Scientist: An isoleucine on one strand of this target sits within reach of all three of the nanobody's binding loops. The target is a bacterial HicB family antitoxin from a type II toxin-antitoxin system.

Its sequence is: MLAVYQITLEIQQLPEGPYLGTSPELPGLIVQAGTAEEVVALAPGIAKDLIEVMRETGQSLPVGLEPLEHPFRVTVIVPA

The starting nanobody is: QVQLVESGGGLVQAGGSLRLSCAASGFTSSILLMAWFRRAPGKEREFVAAIIPAVDITYYADSVKGRFTISRDHAKNTVSLQMNSLRPEDTAVYYCAAVTGSYLPGFYPRAFDYWGQGTRVTVSA

This is the structural model for those sequences.
């Protein structure tokens, strides 16, 4: 059975315009893109890569990394 | 020419303090993250601390939390590492590193594009 994790992605707009995404559950996950939607789209793949490097180097996964629960919630951006 | 130049290394007694600085120059892209790594004799480089300069968000390795503080200087693209309560196991060559890309998948040496030459820190018992 393949475990699927959930993380919190905190997104803020930088003073120069791009968006920055970080995660309290994965401190090494740092993503910058031109839109918040791009940050959301990129983050899962980068998080997967980070987890794989942790496993390959023998590091423990962060304790705050939780399996995906059902039901789960997603916030979506709705154009005006 | 992109350069990272560390300074402030030296010899200090256990319990003492040192302040390292890293001056960045020649970058044409904004820096996503600046970090300190260290390499003790016979060991691989390990993460010490990092800062996202645009928002001053900081990260620390567990072994240095509460003792070391990374901060951005008044000078643009310059960071400092204040090292307090130093221990002999903090003895290492300390390297400044930077990444200008769009993402970082962890605080690993391979994730960083630019490196300084290092500054030696020796903590005597």
């Amino acid at each position: 059975m393949l475990a699927v994790y959930q993380i919190t992605l905190e997104i803020q707009q930088l003073p120069e315009g791009p968006y920055l995404g970080t995660s309290p559950e994965l401190p090494g996950l740092i993503v910058q893109a031109g839109t918040a939607e791009e940050v959301v789209a990129l983050a899962p793949g980068i998080a997967k890569d980070l987890i794989e490097v942790m496993r390959e180097t023998g590091q423990s996964l962060p304790v705050g990394l939780e399996p995906l629960e059902h039901p789960f919630r997603v916030t979506v951006i709705v154009p005006a | 020419q992109v350069q990272l130049v560390e300074s402030g290394g030296g010899l200090v007694q256990a319990g003492g303090s040192l302040r390292l600085s890293c001056a960045a120059s020649g970058f044409t892209s904004s820096i996503l993250l600046m970090a300190w790594f260290r390499r003790a004799p016979g060991k691989e480089r390990e993460f010490v601390a990092a800062i996202i300069p645009a928002v001053d968000i900081t990260y620390y390795a567990d072994s240095v939390k509460g003792r070391f503080t990374i901060s951005r200087d008044h000078a643009k693209n310059t960071v400092s590492l204040q090292m307090n309560s130093l221990r002999p196991e903090d003895t290492a060559v300390y390297y400044c590193a930077a990444v200008t890309g769009s993402y970082l998948p962890g605080f690993y040496p391979r994730a960083f594009d630019y490196w300084g030459q290092g500054t030696r820190v020796t903590v005597s018992a």

How do they meet?

Colleague: Every structure and binding effect here is inferred by computation, not observed. Numbering runs sequentially along each chain, making that isoleucine I30. Around it gather the binder's L32 and L33 from CDR1, I52 and Y59 from CDR2, and L104 and F107 from CDR3. CDR3 also forms backbone hydrogen bonds with target G28, I30 and Q32, and reaches a target helix carrying I46, L50 and V53.

Scientist: What does T100S do in the binder's CDR3?

Colleague: It is predicted to be tolerated, with no gain. Neither threonine nor the smaller serine keeps steady contact with the target, although binder Y108 loses touch with target L50. The starting design stays.

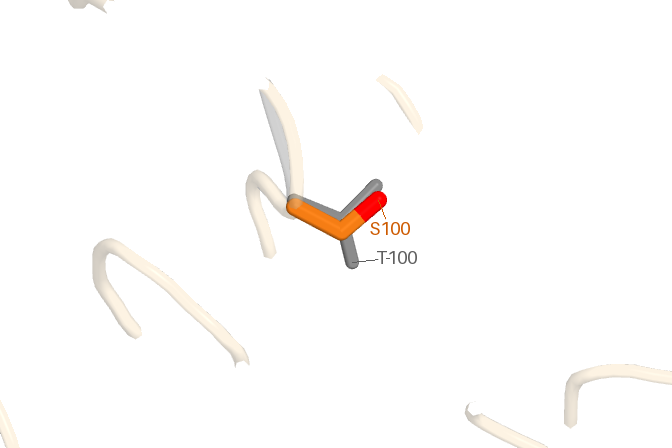
T100S, with the old side chain gray and the new one orange; target residues, blue in other close-ups, are too distant to appear. Throughout, dashed lines are the polar contacts of just the one model drawn; the discussion ignores those that don't recur across predictions.

Scientist: And I57T in CDR2 together with L104V in CDR3?

Colleague: The pair is computed to be neutral and is not kept. Binder I57 only grazes target Q12, and threonine finds no lasting partner. Valine at 104 preserves both the backbone bond and the nonpolar contact with target I30, which may be why little changes.

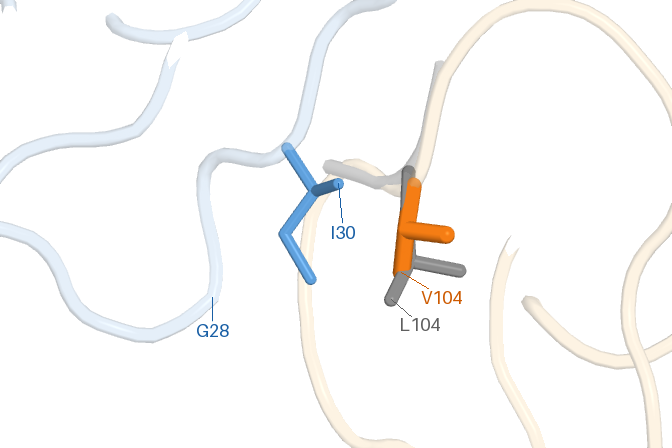
L104V beside target G28 and I30.

Scientist: What about P105F, also in CDR3?

Colleague: This mutation is predicted to be advantageous. Proline only skims target G28, I46 and L50, whereas phenylalanine rests against V53 on the target helix. The larger ring probably reaches hydrophobic surface that proline cannot cover. This mutant becomes the best design so far.

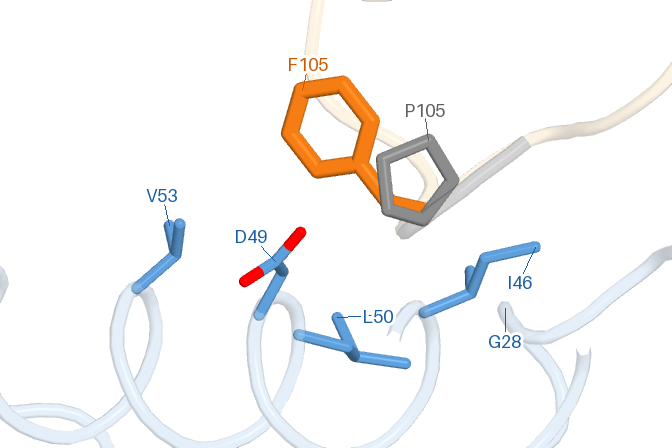
P105F with target G28, I46, D49, L50 and V53.

Scientist: With F105 in place, how does I52M in CDR2 fare?

Colleague: It is computed to be unfavorable, so I52 stays. Both side chains lie against target L20 and I30, but nearby binder A54 loses its contact with target L14. Branched isoleucine may hold the loop in position better than flexible methionine.

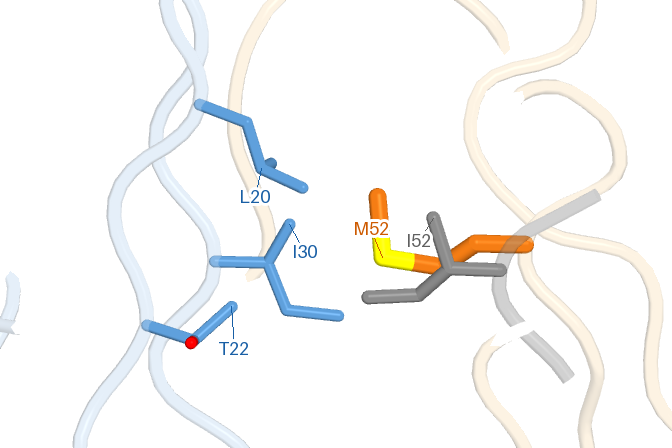
I52M near target L20, T22 and I30.

Scientist: What happens with a polar side chain in CDR3, L104Q?

Colleague: Glutamine is predicted to be tolerated, though it is not adopted. Like leucine, it leans on target I30 and bonds to it through the backbone, an interaction that needs no particular side chain. Elsewhere, binder Y108 slips off target L50.

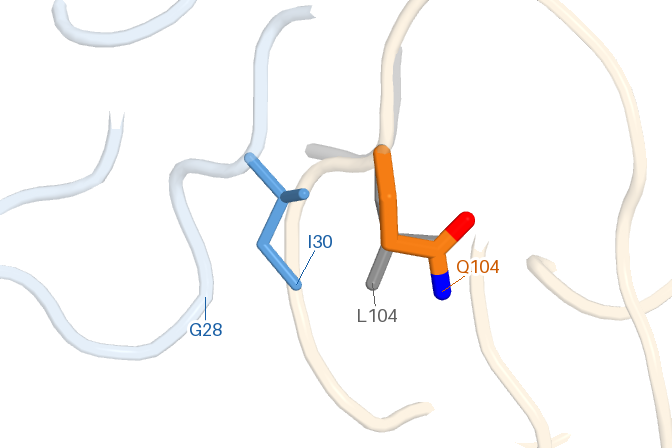
L104Q alongside target G28 and I30.

Scientist: How about Y59L in CDR2?

Colleague: That is predicted to be damaging, and tyrosine remains. Its ring spans target P27 and I30, while leucine merely brushes P27. Binder L33 also parts from I30. This edge of the site seems to need the reach of a broad ring.

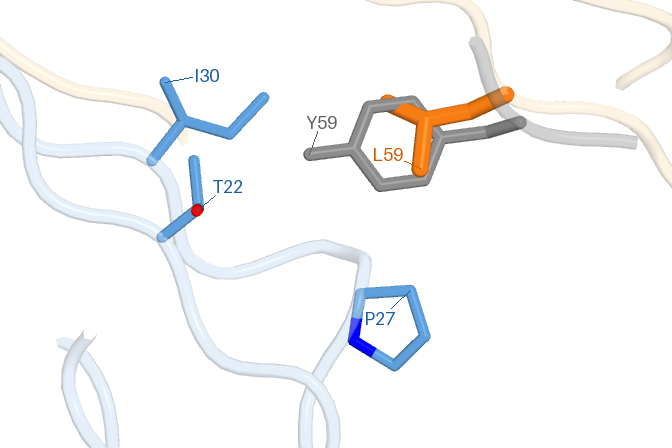
Y59L with target T22, P27 and I30.

Scientist: And L104S, back in CDR3?

Colleague: The computed effect is neutral, so L104 is retained. Serine gives up the side-chain contact with target I30, as does binder Y59, but the backbone bond survives. That suggests position 104 contributes mainly through its main chain.

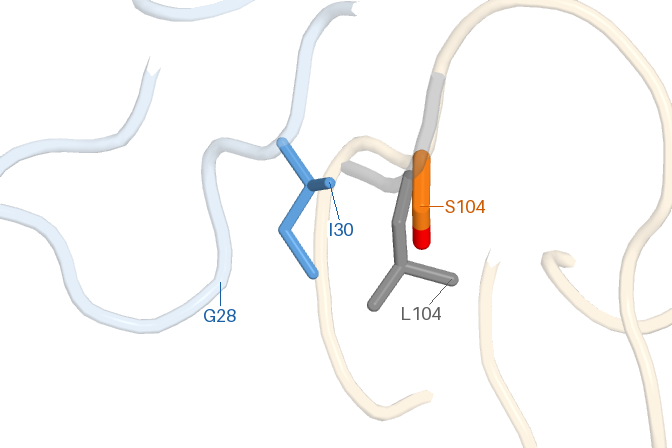
L104S next to target G28 and I30.

Scientist: What comes of combining L32D in CDR1 with Y103M in CDR3?

Colleague: This mutant is predicted to be severely damaging and is dropped. Binder L32 covers target I30 and Q32, but aspartate hardly reaches Q32. Methionine at 103 trades tyrosine's contact with target I46 for V31 and Q32. The backbone bonds from binder S102 and L104 vanish too. A charge beside a hydrophobic strand could be costly, since it must shed water, but the two mutations cannot be judged separately.

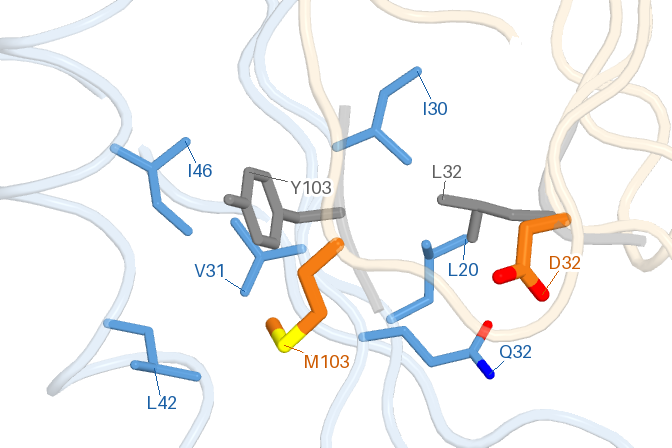
Y103M and L32D amid target residues including I30, V31, Q32 and I46.

Scientist: What does S102T do in CDR3?

Colleague: It is predicted to be tolerated, leaving the best design so far unchanged. Threonine keeps serine's backbone bond to target Q32, and its extra methyl group finds no new partner. Binder Y103 picks up target V31 without evident benefit.

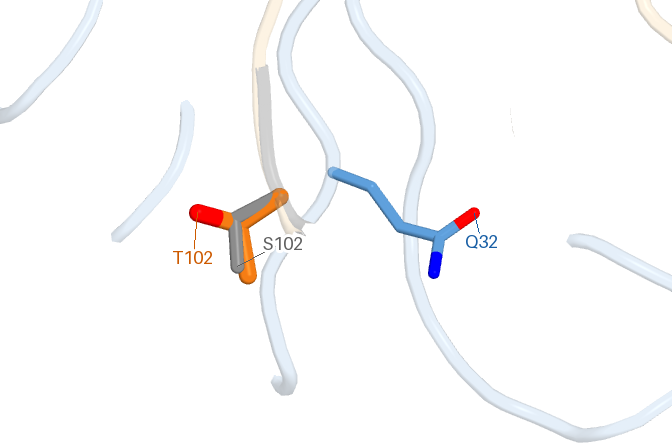
S102T beside target Q32.

Scientist: And a much larger side chain in CDR2, V55W?

Colleague: It is computed to be neutral and is not carried forward. Valine lightly touches target Q12, L14 and L20. Tryptophan spreads over those, adds Q13 and Y19, and hydrogen bonds to Q32. However, binder L33, I52 and A54 lose their contacts with target I30, L20 and L14, respectively. The gains and losses may simply cancel.

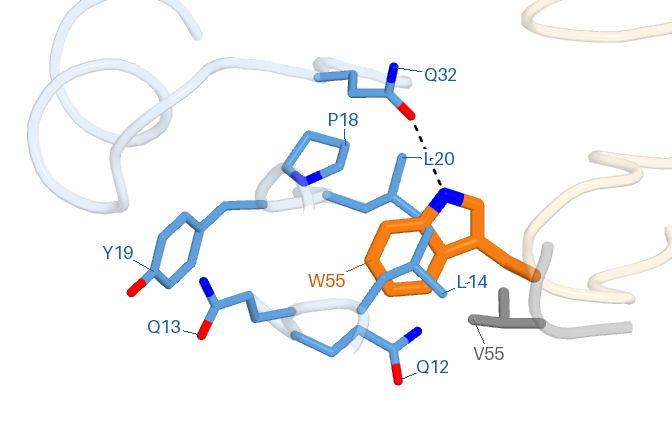
V55W among target residues including Q12, Q13, L14, Y19, L20 and Q32.

Scientist: What if L32N in CDR1 accompanies L104Q in CDR3?

Colleague: Together they are computed to be unfavorable, and neither is kept. Asparagine hydrogen bonds to target Q32 but loses leucine's contact with I30, while binder Q104 maintains the old interactions. Since L104Q alone is tolerated, L32N is the likelier cause. A polar bond apparently fails to replace hydrophobic cover over I30.

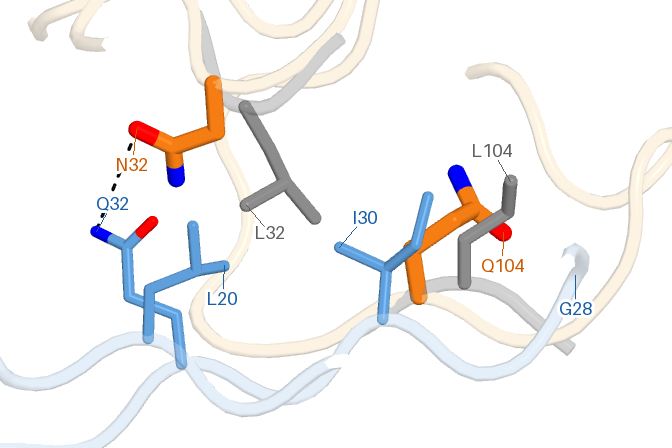
L104Q and L32N with target L20, G28, I30 and Q32.

Scientist: How does F107Y in CDR3 turn out?

Colleague: The added hydroxyl is predicted to be damaging, so F107 stays. Tyrosine still sits against target P27 and G28 and gains a hydrogen bond to the P27 backbone, but it leaves I30, and binder Y108 leaves target L50. Accommodating the hydroxyl may cost more than the new bond returns.

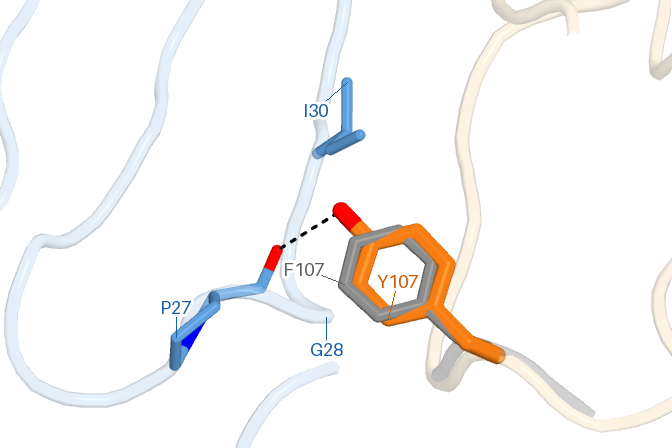
F107Y near target P27, G28 and I30.

Scientist: What about L33V in CDR1 with S102N in CDR3?

Colleague: The combination is computed to be favorable, and both mutations enter the best design so far. Valine touches target I30 as leucine does, and asparagine preserves the backbone bond to target Q32. These contacts do not explain the gain, and neither mutation can take the credit alone.

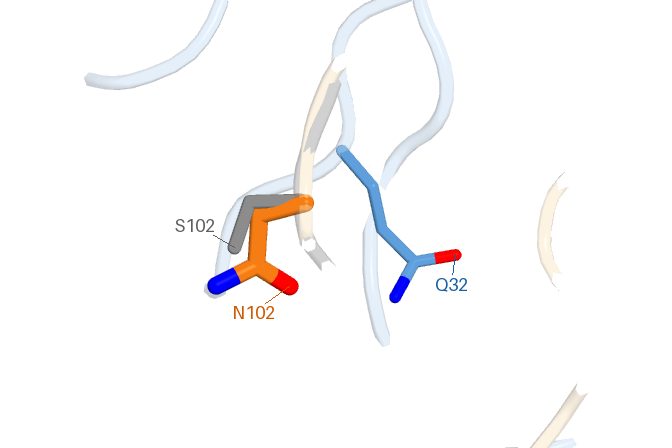
S102N next to target Q32.

Scientist: From there, what does Y108F do in CDR3?

Colleague: Removing this hydroxyl is predicted to be advantageous. In this background tyrosine contacts only target V53, whereas phenylalanine nestles among L50, V53 and M54. Binder R110 also settles against V53, although binder Y59 and F107 let go of target I30. A wholly nonpolar ring probably suits this hydrophobic helix face better. F108 is carried forward.

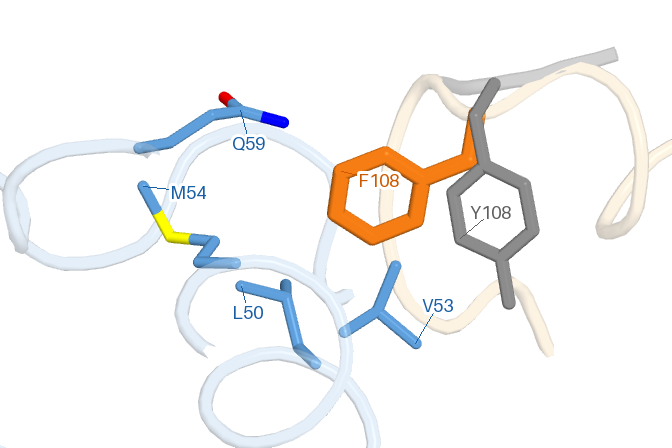
Y108F with target L50, V53, M54 and Q59.

Scientist: And Y103G with F108L, both in CDR3?

Colleague: That mutant is computed to be strongly unfavorable, so both rings remain. Binder Y103 rests on target I46, which glycine scarcely reaches. Leucine at 108 holds target V53 but loses L50 and M54, and binder R110 comes off V53. Reduced cover of the helix is a plausible cause, perhaps with a floppier loop, though each mutation's share is unknown.

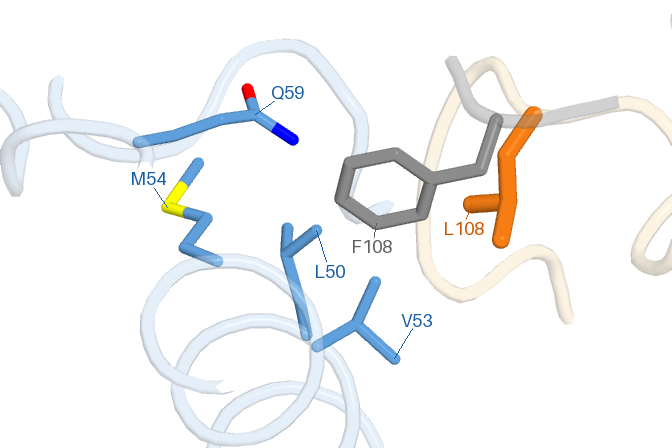
F108L facing target L50, V53, M54 and Q59.

Scientist: What happens with V33F in CDR1 and R110L in CDR3?

Colleague: They are predicted to be highly damaging and are set aside. Binder R110 lies against target V53 and forms a salt bridge with E56, while leucine makes no stable contact. Phenylalanine at 33 still meets target I30, as valine does. The lost charge pair may be responsible, or crowding by the ring, or both.

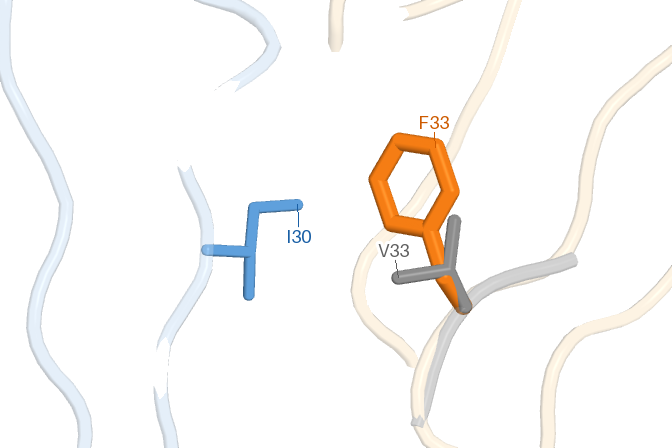
V33F beside target I30.

Scientist: How does G106S in CDR3 fare?

Colleague: Serine is computed to be markedly unfavorable, and glycine stays. The backbone bond to target G28 persists, but binder F108 loses target L50 and M54, even as binder Y59 and F107 regain I30. Glycine permits backbone angles that other residues resist, so it may let the loop aim F108 at the helix.

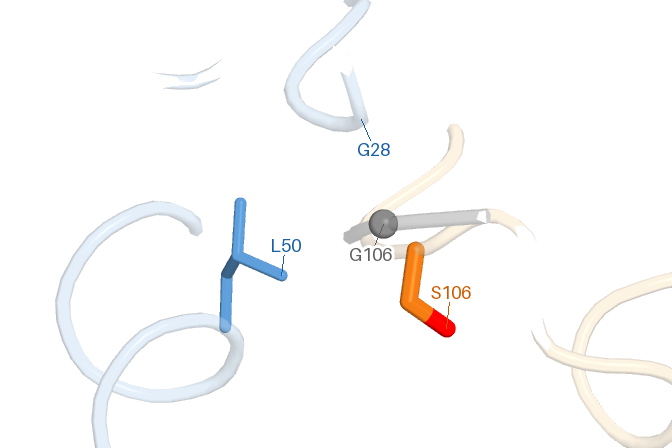
G106S with target G28 and L50.

Scientist: Which design is best overall?

Colleague: The one carrying L33V, S102N, P105F and Y108F. It is predicted to be far more favorable than the start, with a confidently modelled interface.

Its sequence is: QVQLVESGGGLVQAGGSLRLSCAASGFTSSILVMAWFRRAPGKEREFVAAIIPAVDITYYADSVKGRFTISRDHAKNTVSLQMNSLRPEDTAVYYCAAVTGNYLFGFFPRAFDYWGQGTRVTVSA

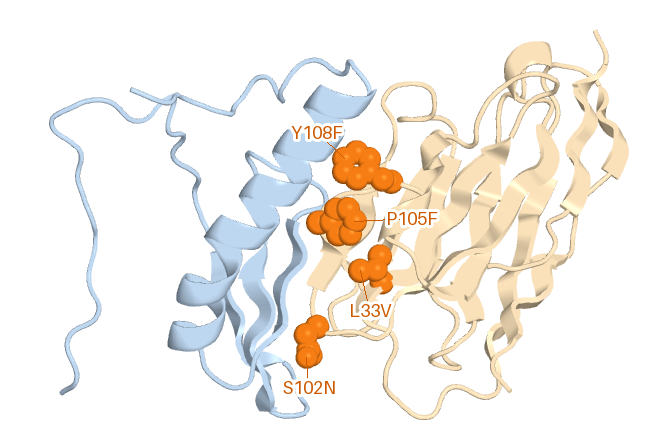
The final complex, with the target pale blue, the binder pale orange, and the side chains changed by L33V, S102N, P105F and Y108F as orange spheres.

Scientist: So what does this target want from a binder?

Colleague: The predictions favor a CDR3 whose backbone pairs with target Q32, I30 and G28 through binder positions 102, 104 and 106. The first two accept several side chains, while 106 prefers glycine to serine. Around the target's strands and adjoining loop, they favor largely nonpolar cover from the binder: leucine at 32, isoleucine at 52, tyrosine at 59 and phenylalanine at 107, plus valine at 33 when paired with asparagine at 102.

On the target helix, they favor phenylalanines at binder 105 and 108 over the patch formed by L50, V53 and M54. Binder Y103 on target I46 and binder R110 beside target E56 also look worth keeping, though that evidence comes from paired mutations. The predictions argue against shrinking the aromatic residues or trading hydrophobic cover for polar groups at binder 32 and 107, and they give no reward for bulk at 55 that adds contacts while displacing its neighbors.